Mutating a minibinder against the FKBP-type domain of trigger factor

The surface covered by the binder was a patch of aromatic side chains bordered by loops on the FKBP-type PPIase domain of trigger factor from Hyphomonas neptunium. The loops carried glycines, prolines and several charged residues. The binder was a helical miniprotein of 92 residues. All structures and effects on binding described here came from computational prediction, and none from experiment.

Target sequence: GDAVIVDFVGKIDGEAFEGGTAEQQSVVLGANRFIPGFEEQLLGVKAGEEKELNVSFPEDYPAANLAGKAAVFETKIHEVRAPQTP

Starting binder sequence: SSREEFERLLRRAREVFEELIRVARDPKKSETSKRFFLLMANNRHIEIYERIKKLPPGYREEFKRMYERNARRVKAVAEEEGFPDVEEYRPR

Here is the predicted structure of the unmutated complex.
Amino acid sequence: GDAVIVDFVGKIDGEAFEGGTAEQQSVVLGANRFIPGFEEQLLGVKAGEEKELNVSFPEDYPAANLAGKAAVFETKIHEVRAPQTP
Amino acid sequence: SSREEFERLLRRAREVFEELIRVARDPKKSETSKRFFLLMANNRHIEIYERIKKLPPGYREEFKRMYERNARRVKAVAEEEGFPDVEEYRPR
């Protein structure tokens, strides 16, 4: 599927959490490798765009300090490797 | 000392692998949670390796050997658990 290359910083209540920061991360839209809502909010983005993704960690998430919590991922889009649908 | 710092970082990285394998096999965790947990574990290993790169170069090779062995274990577990398409971080 389409791939979006992003930097992101995940925050809960404005505080960055361990493992929630990445640079040049490839997100293949439709691969279901990210928590629910993450990939969907990247549909239609353009290179150079900055976007806040609002997601919730599943209640079953292994890290207790994150499970069930609402998080904001501050993203910067570097590249979109698939054509956007007109 | 450099050796003490290396051993601390190595132990931390091994703990991350051990936790990841336990999570990958936990029937109470969804596949999506496991996949994202793996992503976050890779990010933690990247941070650890950046610190190791500031130590004498011989430590890098020792770390990479440990990492490669455990990365193969994670991949095998992921295949057994039904998500064989996980991305792998490889320290360089």

In the starting model, the binder's second helix lay across the patch, with further contacts from the first helix and the loops. Each mutant was built on the template, meaning the best design so far, and compared with it.

The first mutant was K29Y/S33F/A78L. Binder Lys29, in a loop, had rested against target Asp60 and Pro62, while Ser33 in helix 2 had hydrogen-bonded to target Asp60 and touched Tyr61. Ala78 in helix 3 had no consistent target contact. Predicted binding showed a large loss relative to the template. The mutant could not be placed reliably on the target. A bulky ring replacing a small hydrogen-bonding side chain was a plausible cause, although S33F was not tested alone.

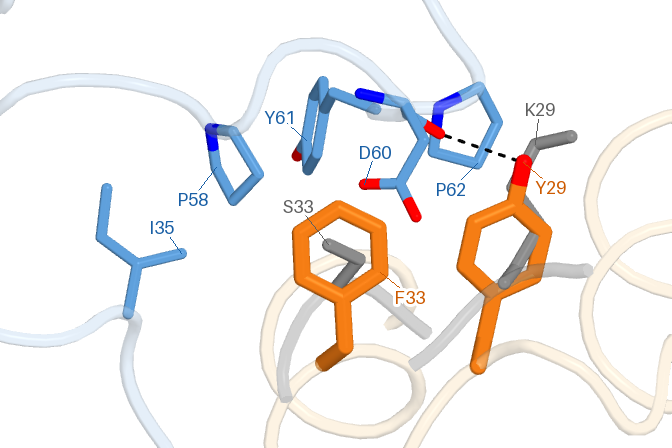
S33F and K29Y near target Asp60, Tyr61 and Pro62, with old side chains in gray, new ones in orange and target residues in blue. These views use one predicted model apiece and draw its polar contacts as dashes; the description keeps to bonds found in a majority of the models.

F36N/R44V changed two positions in helix 2. Binder Phe36 had nestled among target Phe34, Ile35, Phe57, Tyr61 and Phe73, whereas binder Arg44 had only grazed target Glu18 and Gly19. In the prediction, the pair seemed unfavorable to binding. No dependable binding arrangement emerged. A small, polar asparagine probably could not fill the hydrophobic pocket as phenylalanine had, though R44V may have contributed.

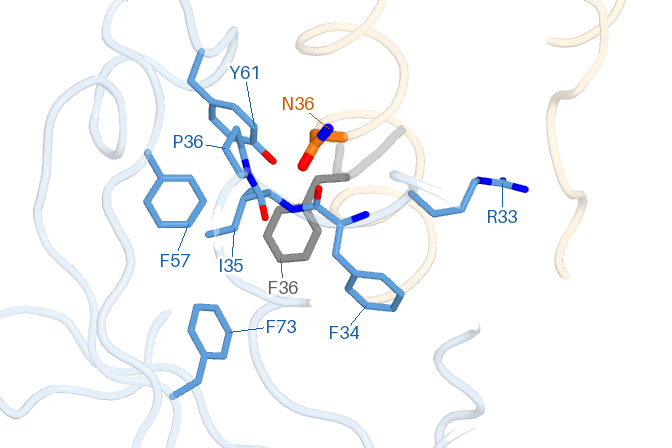
F36N among target Phe34, Ile35, Phe57, Tyr61 and Phe73.

F37I/N43Y/R44M also lay in helix 2. Binder Phe37 had leaned on target Tyr61 and Pro62, binder Asn43 had hydrogen-bonded to the backbone of target Gly19, and binder Arg44 had skimmed the Gly19 loop. This mutant was expected to bind less tightly than the template. Its position on the target was uncertain, and the loss of either the aromatic packing or the hydrogen bond could have been responsible.

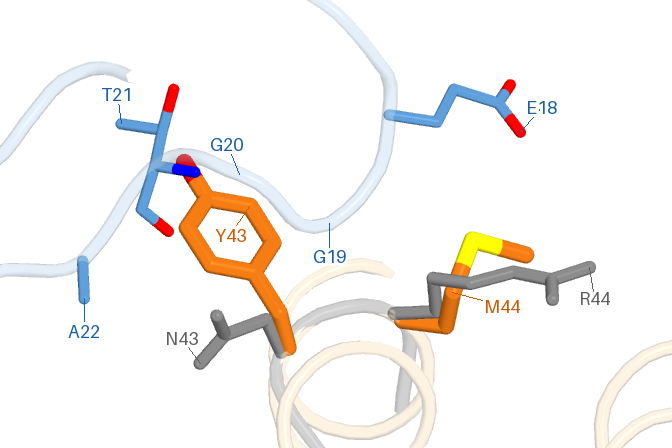
N43Y and R44M, laid onto the template's pose, beside target Glu18 through Ala22.

In T32W/M40H/D85T, two mutations fell in helix 2 and one in a loop. Binder Thr32 had touched target Ile35, and binder Met40 had reached target Phe17, Gly19, Phe57, Tyr61 and Leu66. The loop's Asp85 had formed a salt bridge and a backbone hydrogen bond with target Arg33. In this binder, the combination reduced predicted binding. The model gave no trustworthy contacts, so a polar histidine in hydrophobic surroundings and the lost negative charge were only candidate explanations.

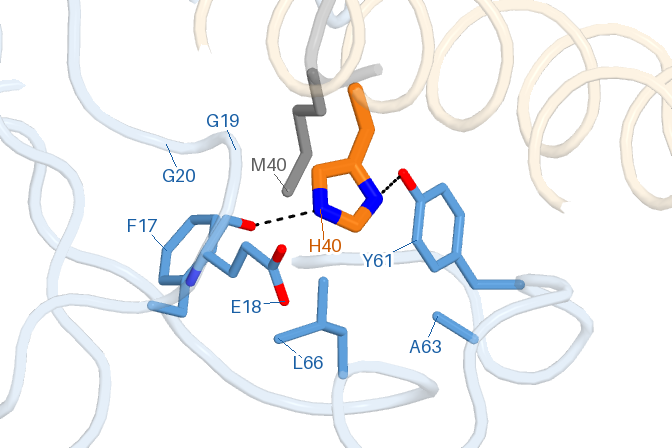
M40H near target Phe17, Gly19, Tyr61 and Leu66.

F37Y added just a hydroxyl to the binder ring that lay against target Tyr61 and Pro62. Modelled binding was diminished. No clear placement was found, but the result suggested that this site had little room for the extra polar group, or could not repay the cost of removing it from water.

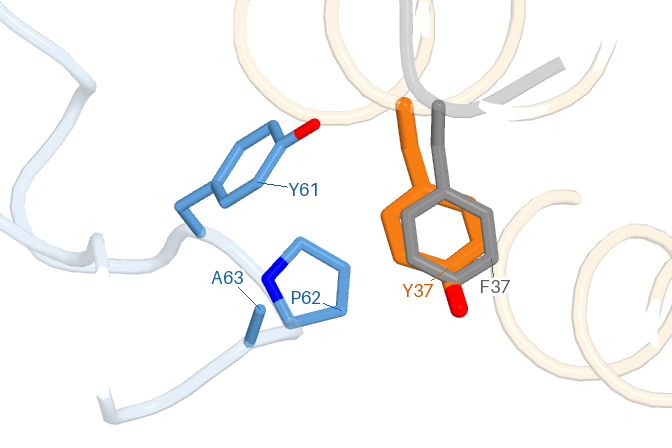
F37Y beside target Tyr61, Pro62 and Ala63.

K29N/R35T/F37I replaced binder Lys29 and Phe37, both neighbours of target Pro62, together with Arg35 in helix 2, which had sat against the similarly charged target Arg33. Much weaker binding than the template's was predicted. The complex was too uncertain to interpret. Any relief of charge repulsion was presumably outweighed by other effects, and the starting design remained the template.

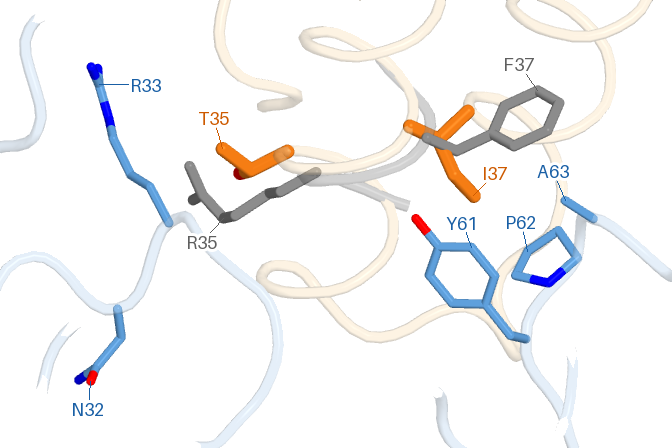
F37I and R35T with target Asn32, Arg33, Tyr61 and Pro62.

T32R/R35W altered the early part of helix 2, where binder Thr32 had touched target Ile35 and binder Arg35 had faced target Arg33. When binding was computed, the result was a large gain over the template. Binder Arg32 formed a salt bridge with target Glu40, hydrogen-bonded to the backbone of target Phe34, and lay along target Asn32 and Pro36. Binder Trp35 rested against target Arg33, and farther along, binder Arg44 settled against target Gly19. The long arginine apparently reached partners that threonine could not, while tryptophan offered a neutral aromatic surface where two positive charges had met. Their shares of the gain were not separated. Both were carried forward in the new template.

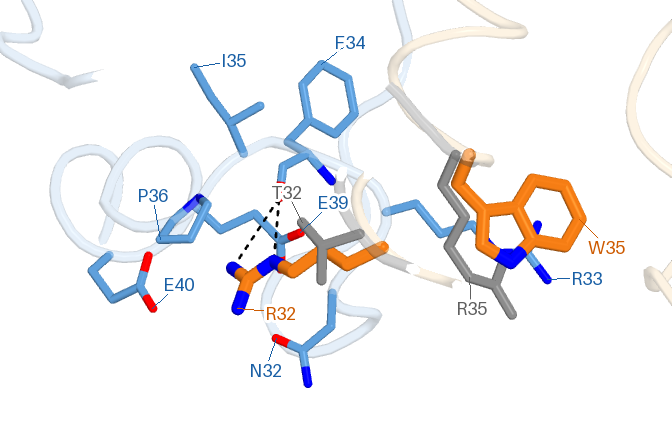
T32R and R35W with target Asn32, Arg33, Phe34, Pro36 and Glu40.

R12E/M40V reversed the charge of Arg12 in helix 1, which had formed a salt bridge with target Glu18. It also shortened binder Met40, which had reached target Phe17, Gly19, Phe57, Tyr61 and Leu66. The pair seemed inconsequential for predicted binding and was not kept. Binder Glu12 now sat near a like charge on target Glu18, and binder Val40 touched only target Gly19. These poorer contacts did not explain the unchanged outcome.

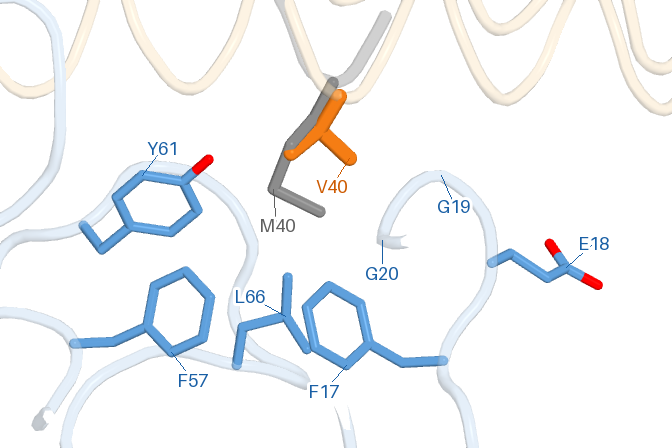
M40V near target Phe17, Gly19, Phe57, Tyr61 and Leu66.

W35K put a lysine in place of the binder tryptophan that lay against target Arg33. The mutant was expected to bind less tightly than the template. Binder Lys35 made only glancing contact with target Asn32 and Arg33, although binder Asp85 gained a backbone hydrogen bond to the latter. This single mutation supported a role for Trp35, probably because a broad neutral ring suited the neighbouring arginine better than another positive charge did.

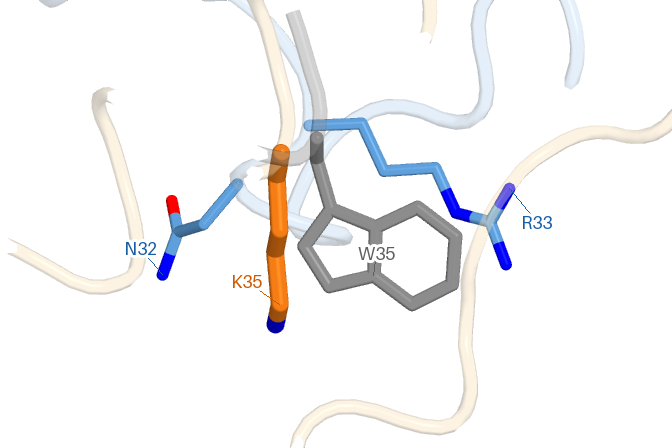
W35K beside target Asn32 and Arg33.

R12E was then tried alone, again removing the binder's salt bridge to target Glu18. It did not appreciably alter modelled binding, and the template was retained. The two glutamates lay close together at little apparent cost, perhaps because water screened their charges. By inference, M40V had also been roughly neutral when paired with it.

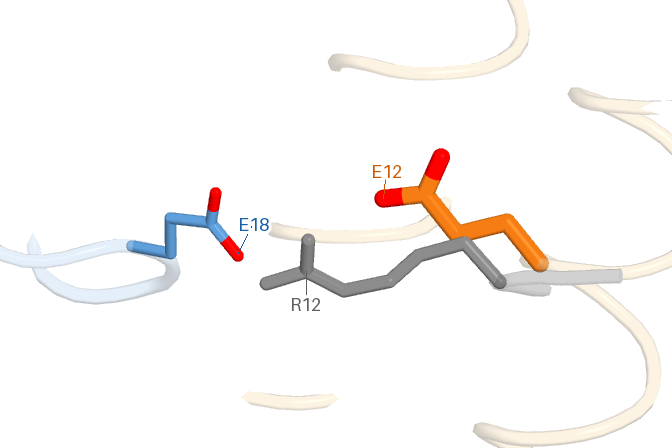
R12E beside target Glu18.

R32M/L39Y/E47M spanned helix 2. Binder Arg32 had engaged target Glu40 and the Phe34 backbone, binder Leu39 had touched target Gln25 and Phe34, and binder Glu47 had hydrogen-bonded to the backbone of target Gly19. Predicted binding was greatly diminished. The mutant had no well-defined position on the target. Methionine could not reproduce the polar interactions at either site, and tyrosine may have crowded the leucine's space, but the three effects could not be told apart.

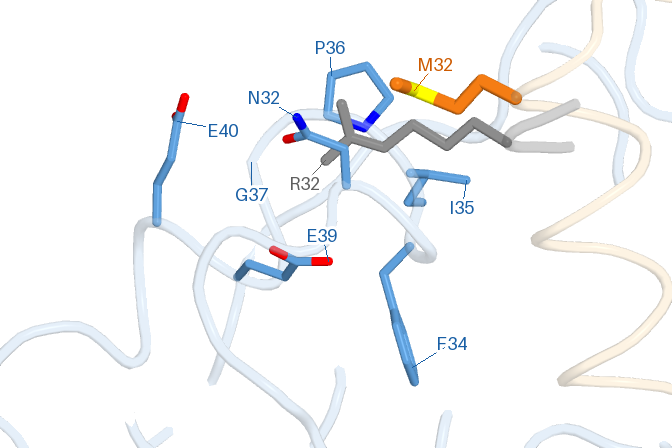
R32M near target Asn32, Phe34, Pro36 and Glu40.

R12P/R32Y/F37G replaced the binder arginines paired with target Glu18 and Glu40. It also replaced binder Phe37, which in this template touched target Tyr61, Pro62 and Ala63 and made a backbone hydrogen bond to Tyr61. The prediction pointed to far weaker binding than the template's. No reliable contacts could be read. Besides removing interface side chains, the mutations put proline and glycine into helices, which may have destabilized the binder itself.

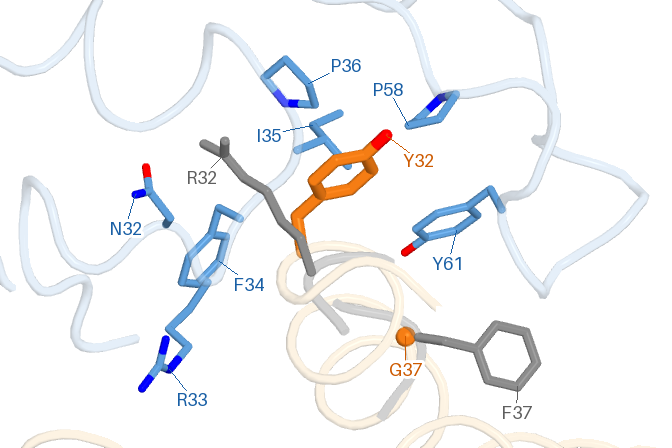
R32Y and F37G with target Asn32, Phe34, Pro36 and Tyr61.

M40V/E68R/A78L again shortened the binder methionine that reached target Phe17, Phe57 and their neighbours. It also changed Glu68 and Ala78 in helix 3, neither of which had a persistent target contact. The computed result was a gain in binding over the template. Binder Val40 touched only target Gly19, Arg68 and Leu78 stayed off the interface, and binder Arg44 lost its packing against target Gly19. The contacts did not account for the gain. Since M40V had looked neutral earlier, an indirect effect through helix 3 was possible but unproven. All three mutations entered the template.

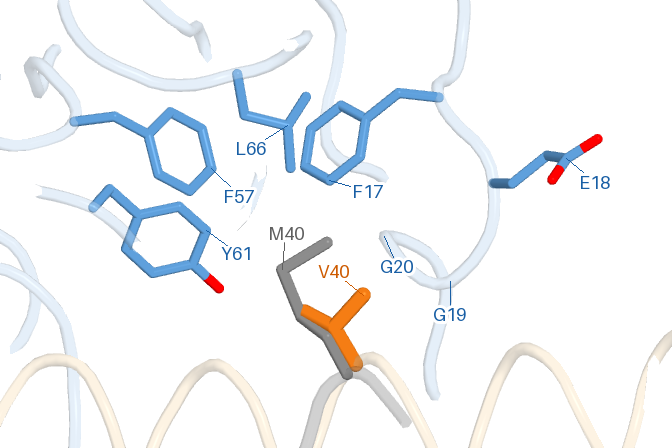
M40V with target Phe17, Gly19, Phe57, Tyr61 and Leu66.

L20M changed a leucine in helix 1 that had made no regular contact with the target. Placed in the template, it seemed favorable to predicted binding. Met20 also stayed off the interface, but binder Asp85 gained a salt bridge with target Arg33. The more flexible side chain may have adjusted packing within the binder, although the contacts did not establish such a link. The mutation was carried forward.

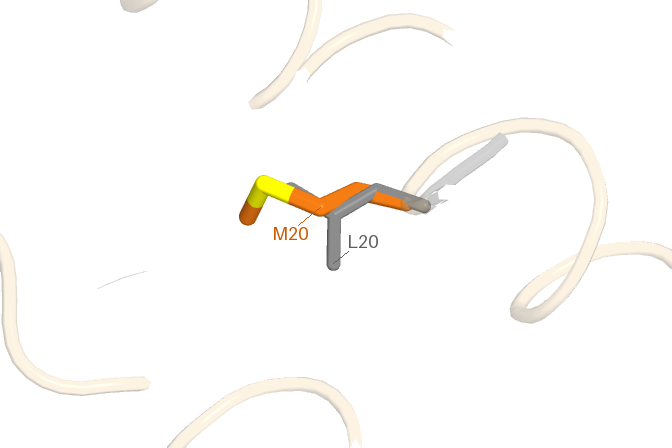
L20M in the binder, with no target residue close enough to be drawn.

K29Y/F37E changed binder Lys29, which had touched target Asp60 and Pro62, and binder Phe37, which had covered target Tyr61 through Ala63. The mutant was expected to bind far less tightly than the template. Binder Tyr29 lay against target Tyr61 and Pro62 and hydrogen-bonded to the Ala63 backbone, while binder Glu37 touched and hydrogen-bonded to target Tyr61. However, binder Val23 lost target Pro62, and binder Phe36 lost both its contact with target Tyr61 and its backbone hydrogen bond with target Arg33. The new hydrogen bonds apparently did not compensate for the disturbed hydrophobic packing, and either mutation could have contributed.

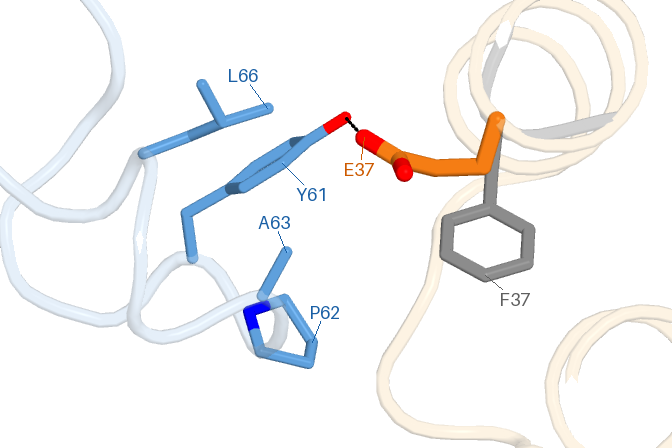
F37E near target Tyr61, Pro62, Ala63 and Leu66.

E4R/V40M/N43G changed Glu4 in helix 1, which had no lasting target contact, and binder Val40 and Asn43, which had both touched target Gly19. Asn43 had also hydrogen-bonded to that glycine's backbone. In this binder, the combination sharply reduced modelled binding. Binder Met40 reached target Phe8, Phe17, Gly20 and Phe73, binder Gly43 only brushed the target, and Arg4 stayed off the interface. Elsewhere, binder Ser30 gained hydrogen bonds to target Asp60, but binder Phe36 lost its backbone bond with target Arg33 and binder Phe37 lost target Ala63. Because earlier templates had tolerated methionine, N43G was the likeliest cause, through the lost hydrogen bond or a looser helix, though it was not isolated.

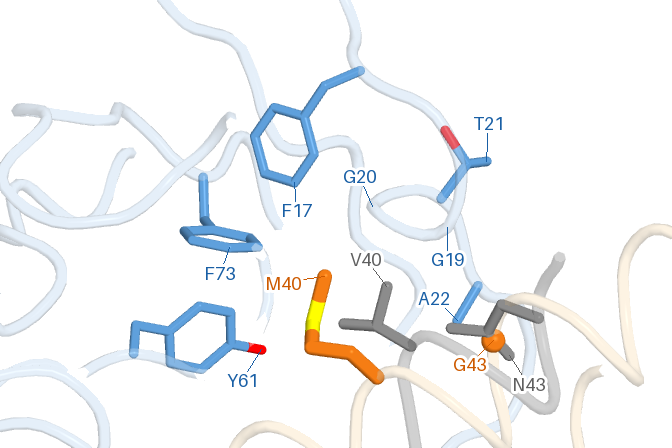
V40M and N43G near target Phe17, Gly19, Gly20, Thr21 and Phe73.

The best design overall was L20M/T32R/R35W/M40V/E68R/A78L. It was predicted to bind far better than the starting design, and its interface was modelled with confidence.

Final binder sequence: SSREEFERLLRRAREVFEEMIRVARDPKKSERSKWFFLLVANNRHIEIYERIKKLPPGYREEFKRMYRRNARRVKAVLEEEGFPDVEEYRPR

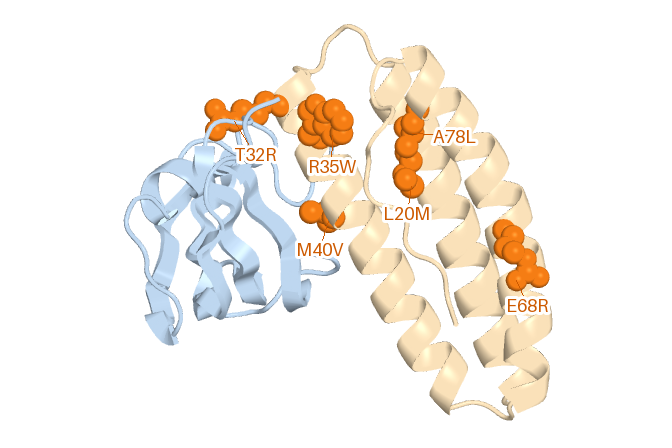
The whole final complex, with the target in pale blue, the binder in pale orange and the side chains that differ from the start as orange spheres.

Taken together, the predictions favored a binder whose second helix placed Phe36 in the target's aromatic pocket and Phe37 against target Tyr61 and Pro62. Every mutant that replaced either ring fared worse, although only F37Y did so in isolation. They also favored arginine at binder position 32, reaching target Glu40 and the Phe34 backbone, and tryptophan at position 35 against target Arg33. Farther along, the best design kept hydrophobic Leu39 against target Phe34, and polar Asn43 and Glu47 on the backbone of target Gly19. Support for these three, as for binder Lys29 and the small Ser33, came only from combined mutations.

The predictions tolerated either charge at binder position 12 and either methionine or valine at position 40, and they rewarded Met20 away from the interface. They argued against a positive charge facing target Arg33 and against polar replacements for the two phenylalanines. Less directly, they also disfavored glycine or proline within the binder's contacting helices.